Researcher: The target is a type II toxin-antitoxin system RelE/ParE family toxin: MAKITIKPQALSQFDEIVKSVIEFTGFETSGIRLQSDIFDKIEQIAFMPLSGRAREDGTRETFVRRYRIVYDYDRQADEVIILAIIHSSRLYPRL

The starting nanobody is: DVQLVESGGGLVQPGGSLRLSCAASESIAGIKFLAWYRQGPGEQRELVAVILSRGFTIYADSVKGRFTISRDNAKNMVYLLMSNLRPEDTAVYYCNRGSSSPWGQGTQVTVSS

This is the structural model for those sequences.
């Protein structure tokens, strides 16, 4: 399985997403479930780093619920870097 | 519910090492998500490291290669081994099973020459 590192921007986005879901639904269990689903997807990326859709800028993307996980995969190091966790309707800044 | 109590913090010089401990009041064997967080002066709490029930670990980029999270289900302990510490690692460190769980008092780590 690949090593996983999460960039500060992606961590901030993840925290905001979980907080927003709890605030919108009024249920902490909604946030716990989302946290688990996102990290289960990240574990799946570590197992199959090439499973995400290749993007034009060389990064990859995959989805969990309504969220997009944008990551980079270094084949030589067998390492995944999580670059962004954002709502699926939102464009990643590099286009 | 499970209470998690942090310990092992202290004052350490840059480049130093420290091991944080997190003692659980009940079995952690069935707890899927265990993590260390930290909150620096005037900052928001941030995730540092995650360990899942099957032993898979995930790290924040800022601590990659310097910190190691581990869990000992037999002893109901979670650990954070910190090496090559930097002043920016100064924070109160918290062990938690997710953002919705009650936070403990934390353990202060201060990295200063």
């Amino acid at each position: 399985m690949a090593k996983i590192t999460i960039k500060p921007q992606a961590l901030s986005q993840f925290d905001e997403i979980v907080k927003s879901v709890i605030e919108f639904t009024g249920f902490e269990t909604s946030g716990i479930r989302l946290q688990s689903d996102i990290f289960d997807k990240i574990e799946q990326i570590a197992f199959m780093p090439l499973s995400g859709r290749a993007r034009e800028d060389g990064t990859r993307e995959t989805f969990v619920r309504r969220y997009r996980i944008v990551y980079d995969y270094d084949r030589q190091a067998d390492e995944v870097i999580i670059l962004a966790i954002i709502h699926s309707s939102r464009l990643y800044p590099r286009l | 519910d499970v209470q998690l109590v942090e310990s092992g913090g202290g004052l350490v010089q840059p480049g130093g090492s420290l091991r944080l401990s997190c003692a659980a009041s009940e079995s952690i064997a069935g707890i899927k998500f265990l993590a260390w967080y930290r909150q620096g002066p005037g900052e928001q709490r941030e995730l540092v490291a995650v360990i899942l029930s099957r032993g898979f670990t995930i790290y924040a980029d800022s601590v990659k290669g310097r910190f190691t999270i581990s869990r000992d289900n037999a002893k109901n302990m979670v650990y954070l081994l910190m090496s090559n510490l930097r002043p920016e690692d100064t924070a109160v460190y918290y062990c938690n099973r997710g953002s919705s769980s009650p936070w403990g008092q934390g353990t202060q780590v201060t990295v200063s020459s």

Modeller: All structures and binding effects discussed here are computed, not measured.

Researcher: Numbering sequentially along each chain, binder Phe33 in CDR1 rests on target Gln35 and Phe39, and binder Ser100 in CDR3 on target Glu28. Give me the expected outcome of phenylalanine 33 to aspartate with serine 100 to threonine.

Modeller: Likely much improved over the start, so this variant becomes the reference. Asp33 keeps target Phe39, Thr100 moves to target Ile32, and binder Lys32 gains a hydrogen bond to the backbone of target Ser36. A smaller residue at 33 may let CDR1 settle against the helix, though either replacement could be responsible.

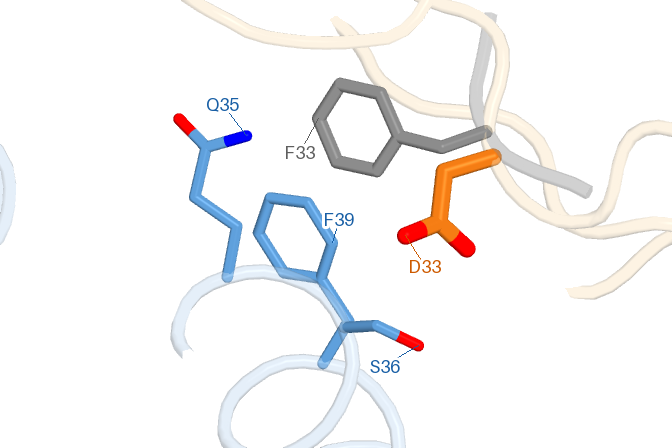
Phenylalanine 33 to aspartate, with the old side chain gray, the new one orange, and target Gln35, Ser36 and Phe39 blue. The close-ups each come from a single predicted structure, whose polar contacts are dashed; the text goes by what most predictions agree on, which may be fewer bonds.

Researcher: Binder Lys32 hydrogen-bonds to target Ser36 and forms a salt bridge with Asp40, while binder Ser99 hydrogen-bonds to target Gln35. What happens to binding with lysine 32 to arginine and serine 99 to threonine?

Modeller: It is predicted to go down. Arg32 keeps the salt bridge but loses target Ser36, and Thr99 only grazes the target. The lost hydrogen bonds may outweigh those gained elsewhere.

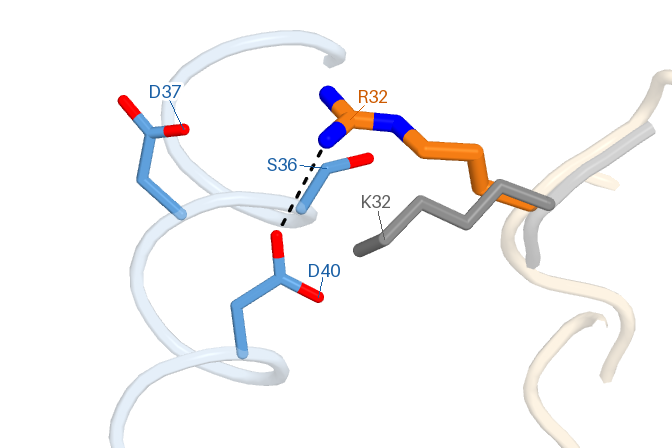
Lysine 32 to arginine, beside target Ser36, Asp37 and Asp40.

Researcher: In CDR2, binder Ile58 nestles against target Ile6, Phe39 and Ile42, and binder Tyr59 pairs backbones with target Ile6. Does isoleucine 58 to glutamine with tyrosine 59 to asparagine strengthen binding?

Modeller: No, predicted binding gets far weaker. The variant cannot be placed reliably, so its contacts are unknown. A polar amide at 58 probably suits that hydrophobic patch poorly, although Asn59 may contribute.

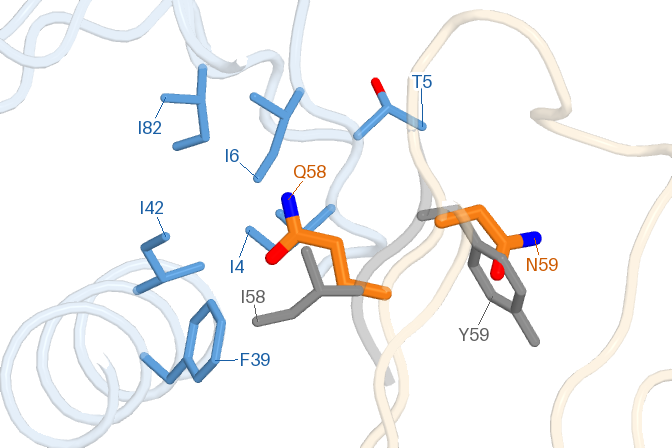
Isoleucine 58 to glutamine and tyrosine 59 to asparagine, laid onto the reference pose near target Ile6, Phe39 and Ile42.

Researcher: Binder Phe56 in CDR2 touches target Met1, Ile4, Ile42, Glu43 and Ala46. Would the phenylalanine 56 to tryptophan variant bind better or worse?

Modeller: Far worse than the reference, by prediction. Trp56 touches the same residues, but binder Lys32 loses its bond to the target Ser36 backbone, and binder Ile58 trades target Ile42 for Ile4. The larger ring may nudge the binder away from the helix.

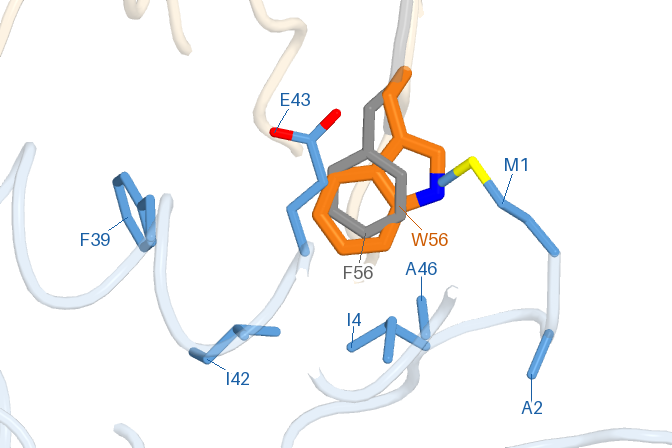
Phenylalanine 56 to tryptophan, among target Met1, Ile4, Ile42, Glu43 and Ala46.

Researcher: Binder Asp33 lies against target Phe39, and binder Ser101 just brushes target Glu28. What is the expected outcome of aspartate 33 to tyrosine with serine 101 to aspartate?

Modeller: Diminished binding is expected. Tyr33 adds a hydrogen bond to target Gln35, but binder Lys32 and Ser99 lose some hydrogen bonding, and Asp101 has no lasting contact. The ring may crowd its neighbours, or target Glu28 may repel the new carboxylate.

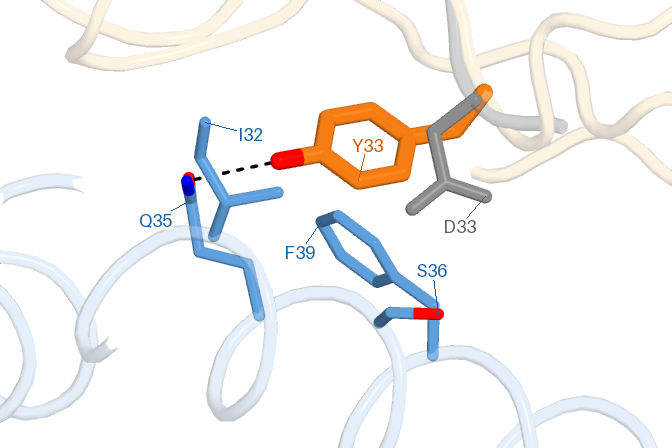
Aspartate 33 to tyrosine, with target Ile32, Gln35, Ser36 and Phe39.

Researcher: Binder Asp33 touches target Phe39, and binder Arg54 in CDR2 forms a salt bridge with target Glu43. Give me the expected outcome of aspartate 33 to leucine with arginine 54 to histidine.

Modeller: Likely impaired relative to the reference. Leu33 still meets target Phe39, but His54 loses the salt bridge, and binder Lys32 no longer bonds to target Ser36. Either polar loss could explain the decline.

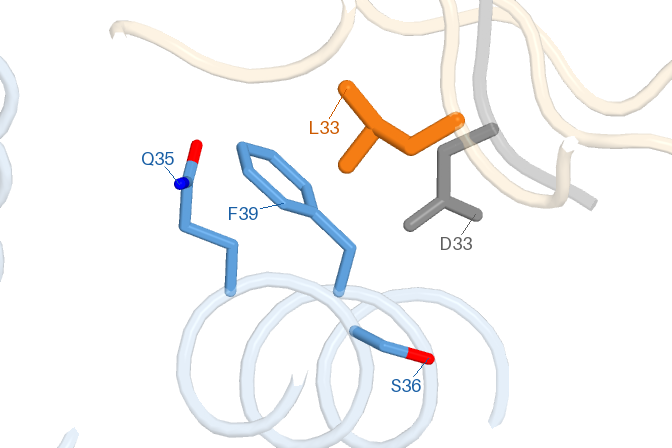
Aspartate 33 to leucine, with target Gln35, Ser36 and Phe39.

Researcher: Binder Tyr59 pairs backbones with target Ile6, and binder Thr100 touches target Ile32. What happens with tyrosine 59 to arginine and threonine 100 to serine?

Modeller: Predicted binding stays put, and the reference is kept. Arg59 pairs with target Ile4 as well as Ile6, Ser100 returns to target Glu28, and binder Arg54 loses its salt bridge. Position 59 holds the target strand through its main chain, which may explain why such a different side chain is tolerated.

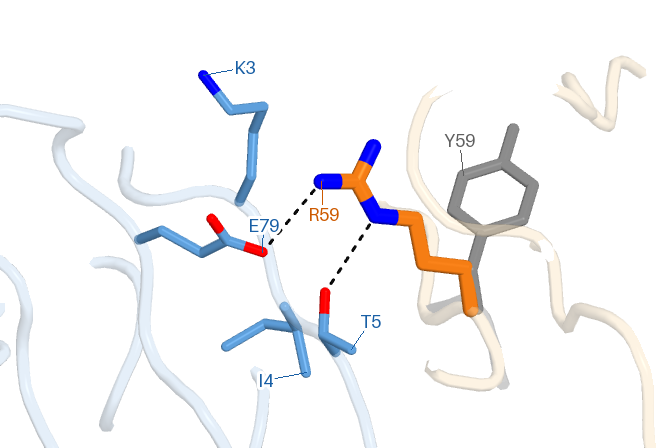
Tyrosine 59 to arginine, near target Lys3, Ile4, Thr5 and Glu79.

Researcher: Binder Ser99 hydrogen-bonds to target Gln35 through both backbone and side chain. Does serine 99 to threonine alone strengthen binding?

Modeller: No, modelled binding stays about the same, so Ser99 remains. Threonine also carries a hydroxyl and keeps those bonds. This suggests that the earlier decline with binder Arg32 came from the arginine, alone or in combination.

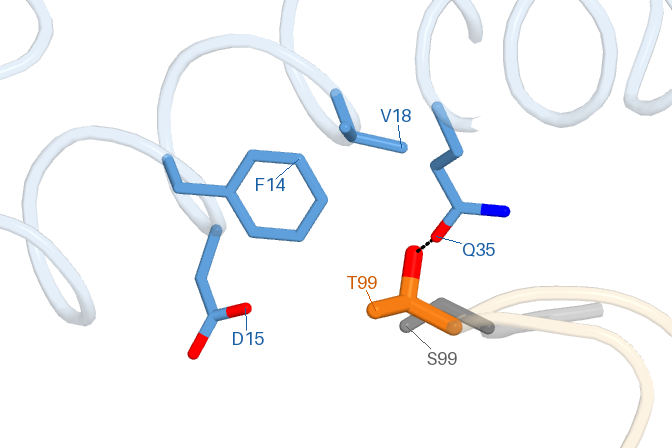
Serine 99 to threonine, with target Phe14, Asp15, Val18 and Gln35.

Researcher: Binder Ile58 sits on target Ile6, Phe39 and Ile42, while binder Gly98 in CDR3 hardly reaches target Gln35. Would a variant with isoleucine 58 to glycine and glycine 98 to tyrosine bind better or worse?

Modeller: It is predicted to be far worse. Tyr98 reaches target Phe14 and Gln35, but Gly58 makes almost no contact, the binder shifts, and its Tyr59 loses the backbone pairing with target Ile6. Removing a hydrophobic anchor is a plausible cause, though the new ring could also displace the binder.

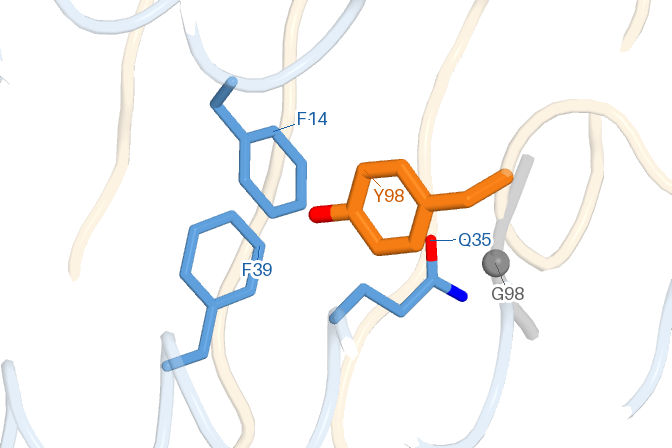
Glycine 98 to tyrosine, with target Phe14, Gln35 and Phe39.

Researcher: Binder Phe56 contacts target Met1, Ile4, Ile42, Glu43 and Ala46, and binder Tyr59 pairs with target Ile6. What is the expected outcome of phenylalanine 56 to valine with tyrosine 59 to phenylalanine?

Modeller: Improved binding is predicted, and this becomes the reference. Val56 gives up target Ile4 and Ile42 and picks up Phe47, while Phe59 extends the backbone pairing to target Ile4. Binder Leu52 and Arg54 now lean on target Glu43. A compact residue at 56 may let CDR2 sit closer, but the replacements are not separated here.

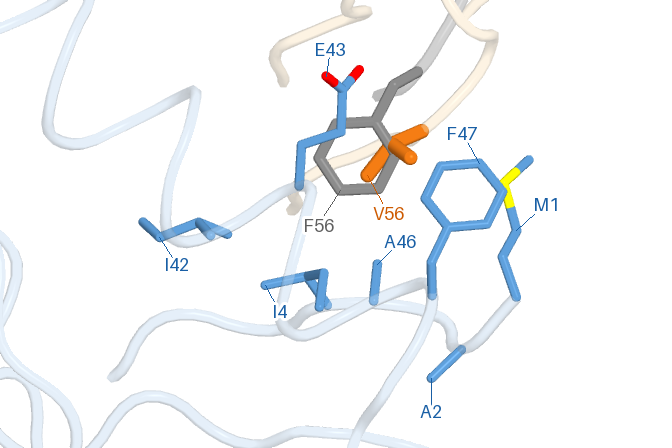
Phenylalanine 56 to valine, among target Met1, Ile4, Glu43, Ala46 and Phe47.

Researcher: Binder Lys32 engages target Ser36 and Asp40, and binder Ser101 now hydrogen-bonds to target Glu28. Give me the expected outcome of lysine 32 to tyrosine with serine 101 to glycine.

Modeller: Likely impaired relative to the reference. Neither new residue holds a stable contact, and binder Thr100 leaves target Ile32. Tyrosine cannot supply a positive charge opposite target Asp40, which probably matters, although losing the serine's hydrogen bond may too.

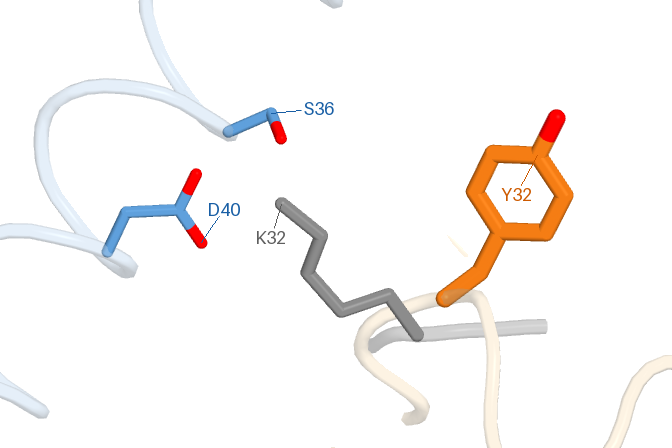
Lysine 32 to tyrosine, beside target Ser36 and Asp40.

Researcher: Binder Leu52 in CDR2 rests against target Phe39 and Glu43. What happens to binding with leucine 52 to arginine?

Modeller: It is predicted to rise sharply, making this the reference. Arg52 forms salt bridges with target Asp40 and Glu43, and both lies against Phe39 and hydrogen-bonds to its backbone. Arginine seems to suit this stretch of helix because its aliphatic stem preserves the packing while its charged tip reaches the acidic side chains.

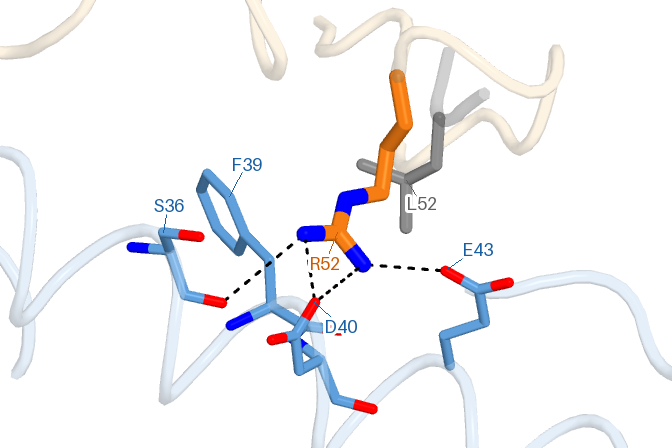
Leucine 52 to arginine, with target Ser36, Phe39, Asp40 and Glu43.

Researcher: With binder Arg52 engaging target Phe39, Asp40 and Glu43, does arginine 52 to valine strengthen binding?

Modeller: No, computed binding gets far weaker. Val52 only skims target Glu43, and extra packing by binder Arg54 and Val56 does not compensate. This supports the idea that position 52 needs reach and positive charge.

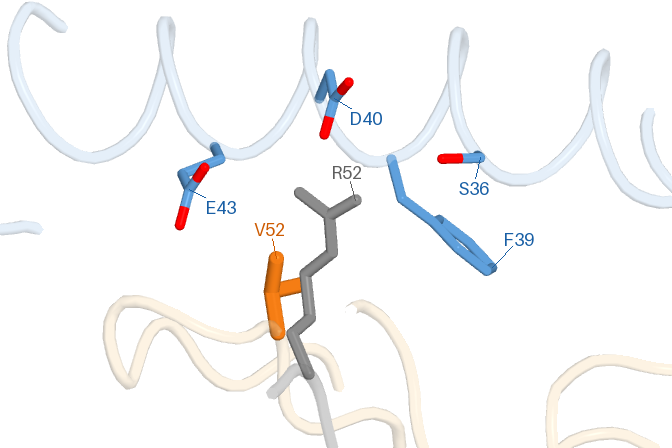
Arginine 52 to valine, with target Ser36, Phe39, Asp40 and Glu43.

Researcher: Binder Asp33 touches target Phe39, and the backbone of binder Arg97 in CDR3 hydrogen-bonds to target Gln35. Would a variant with aspartate 33 to leucine and arginine 97 to valine bind better or worse?

Modeller: Far worse than the reference, as modelled. Leu33 keeps target Phe39, but Val97 disengages. Binder Lys32 and Arg52 also lose their hydrogen bonds to target Ser36 and Phe39. Asp33 may help position these basic residues, though the replacement at 97 could share the blame.

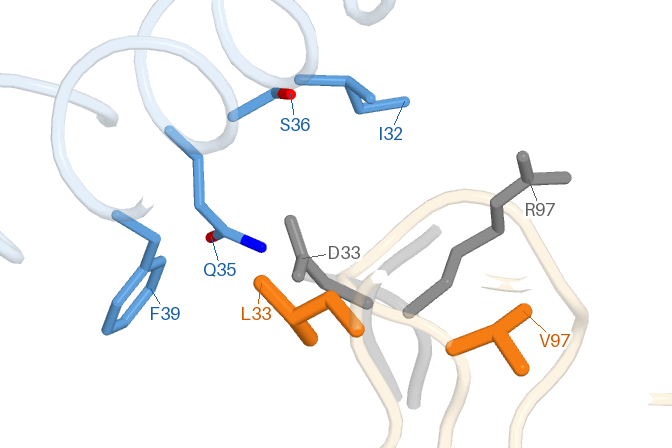
Aspartate 33 to leucine and arginine 97 to valine, with target Ile32, Gln35, Ser36 and Phe39.

Researcher: Binder Ile58 now contacts target Ile4, Ile6 and Phe39, and binder Thr100 contacts target Glu28. What is the expected outcome of isoleucine 58 to leucine with threonine 100 to isoleucine?

Modeller: Essentially unchanged binding is expected, so neither is carried forward. Both keep the old contacts, with Leu58 adding target Ile42 and Ile100 adding target Ile32. A similarly sized aliphatic residue appears sufficient at 58, and the extra contacts bring no evident benefit.

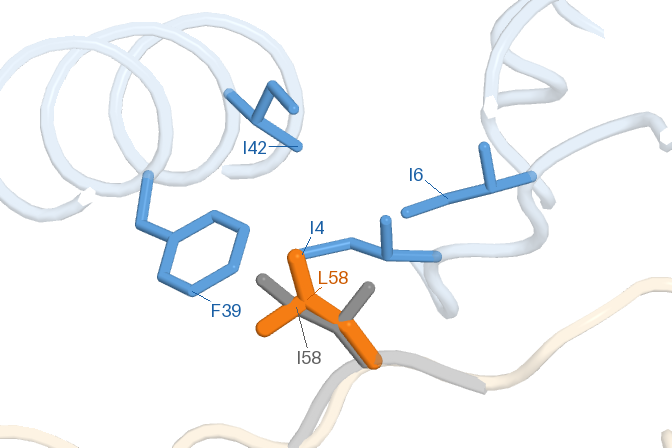
Isoleucine 58 to leucine, among target Ile4, Ile6, Phe39 and Ile42.

Researcher: Binder Lys32 bonds to target Ser36 and Asp40, and binder Val56 touches target Met1 and Glu43. Give me the expected outcome of lysine 32 to arginine with valine 56 to tyrosine.

Modeller: Likely impaired relative to the reference. Arg32 keeps the same partners, while Tyr56 adds target Ile4, Ala46 and a hydrogen bond to the Ala2 backbone. These contacts do not explain the decline, but it echoes the earlier results with arginine at 32 and a large ring at 56.

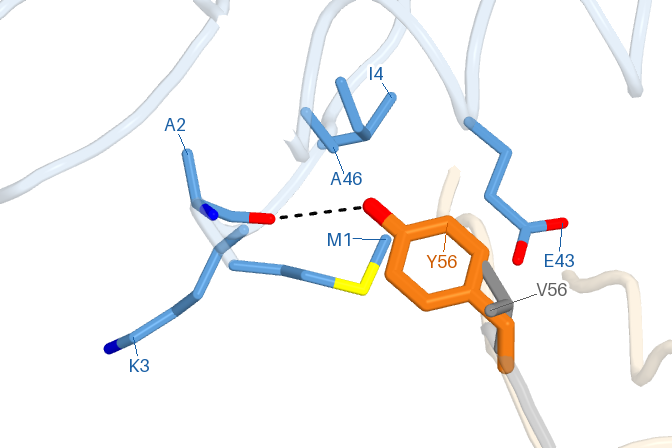
Valine 56 to tyrosine, among target Met1, Ala2, Ile4, Glu43 and Ala46.

Researcher: Binder Ala29 in CDR1 has no persistent target contact, and binder Ser101 only grazes target Glu28. What happens with alanine 29 to phenylalanine and serine 101 to lysine?

Modeller: Predicted binding stays put, as does the reference. Phe29 finds no partner. Lys101 lies against target Glu28 and hydrogen-bonds to it through its own backbone, without a salt bridge. This edge of the interface may contribute little.

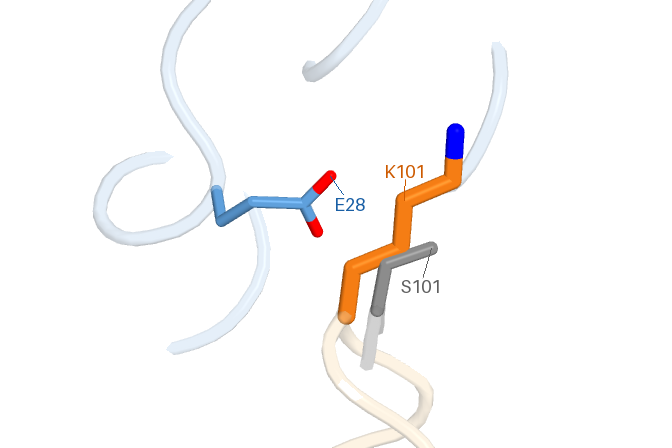
Serine 101 to lysine, beside target Glu28.

Researcher: Binder Asp33 meets target Phe39, and binder Phe59 pairs backbones with target Ile4 and Ile6. Does aspartate 33 to proline with phenylalanine 59 to tyrosine strengthen binding?

Modeller: No, it is predicted to get far weaker. Tyr59 preserves the pairing, but Pro33 loses contact, and binder Lys32 and Arg52 again lose their hydrogen bonds to the helix. Proline is the likelier cause, since its constrained backbone could distort CDR1, but it is not tested alone.

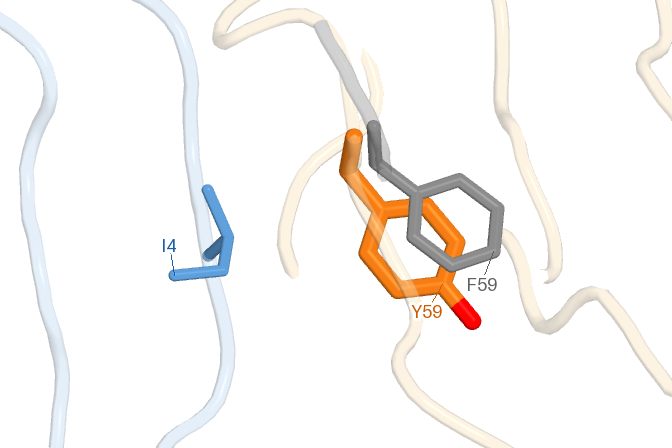
Phenylalanine 59 to tyrosine, beside target Ile4.

Researcher: Binder Thr57 in CDR2 scarcely reaches target Ile4, and binder Thr100 rests on target Glu28. Would a variant with threonine 57 to methionine and threonine 100 to histidine bind better or worse?

Modeller: Neither; predicted binding is about the same, and the reference stands. Met57 and His100 only brush those same partners, suggesting that neither side chain bears much of the interface.

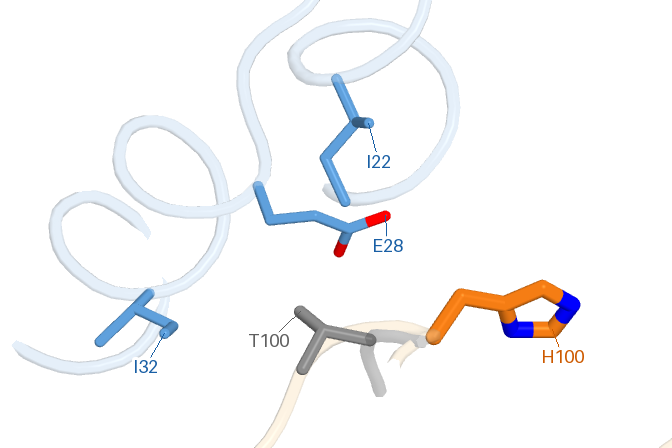
Threonine 100 to histidine, near target Ile22, Glu28 and Ile32.

Researcher: Which design is best overall?

Modeller: The one combining phenylalanine 33 to aspartate, leucine 52 to arginine, phenylalanine 56 to valine, tyrosine 59 to phenylalanine and serine 100 to threonine. Its interface is confidently modelled, and it is predicted to bind far better than the start: DVQLVESGGGLVQPGGSLRLSCAASESIAGIKDLAWYRQGPGEQRELVAVIRSRGVTIFADSVKGRFTISRDNAKNMVYLLMSNLRPEDTAVYYCNRGSTSPWGQGTQVTVSS

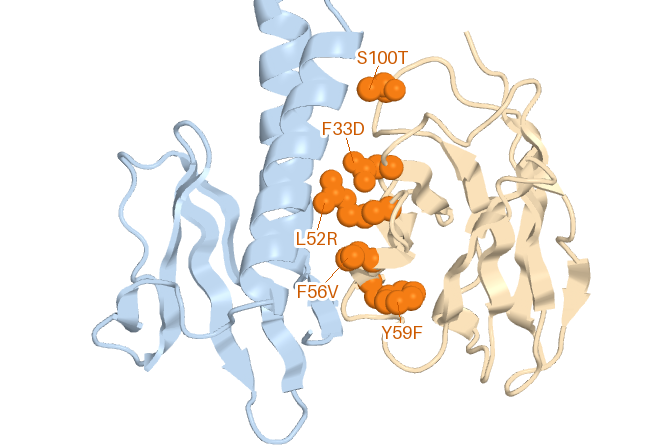
The final complex, with the target pale blue, the binder pale orange, and side chains that differ from the start as orange spheres.

Researcher: What does this target want from a binder?

Modeller: The predictions favor positive charge facing the helix that carries target Asp40 and Glu43. Binder Arg52 has the clearest support, with lysine preferred at 32. Aspartate is favored at binder position 33, although that position always changes alongside another.

They also favor isoleucine or leucine at binder position 58, against target Ile6 and Phe39, and a compact residue such as valine at 56. Binder Phe59 and Asp61 pair their backbones with the target strand, while the unaltered framework residues Asp61 and Lys64 form salt bridges with target Lys7 and Glu79. Binder positions 29, 57 and 100 appear tolerant.

On the binder, the predictions argue against hydrophobic residues at 52, large rings at 56 and, less certainly, glycine or glutamine at 58, arginine or tyrosine at 32, and aromatics, leucine or proline at 33. Added contacts alone do not ensure better predicted binding, especially when they cost neighbouring hydrogen bonds.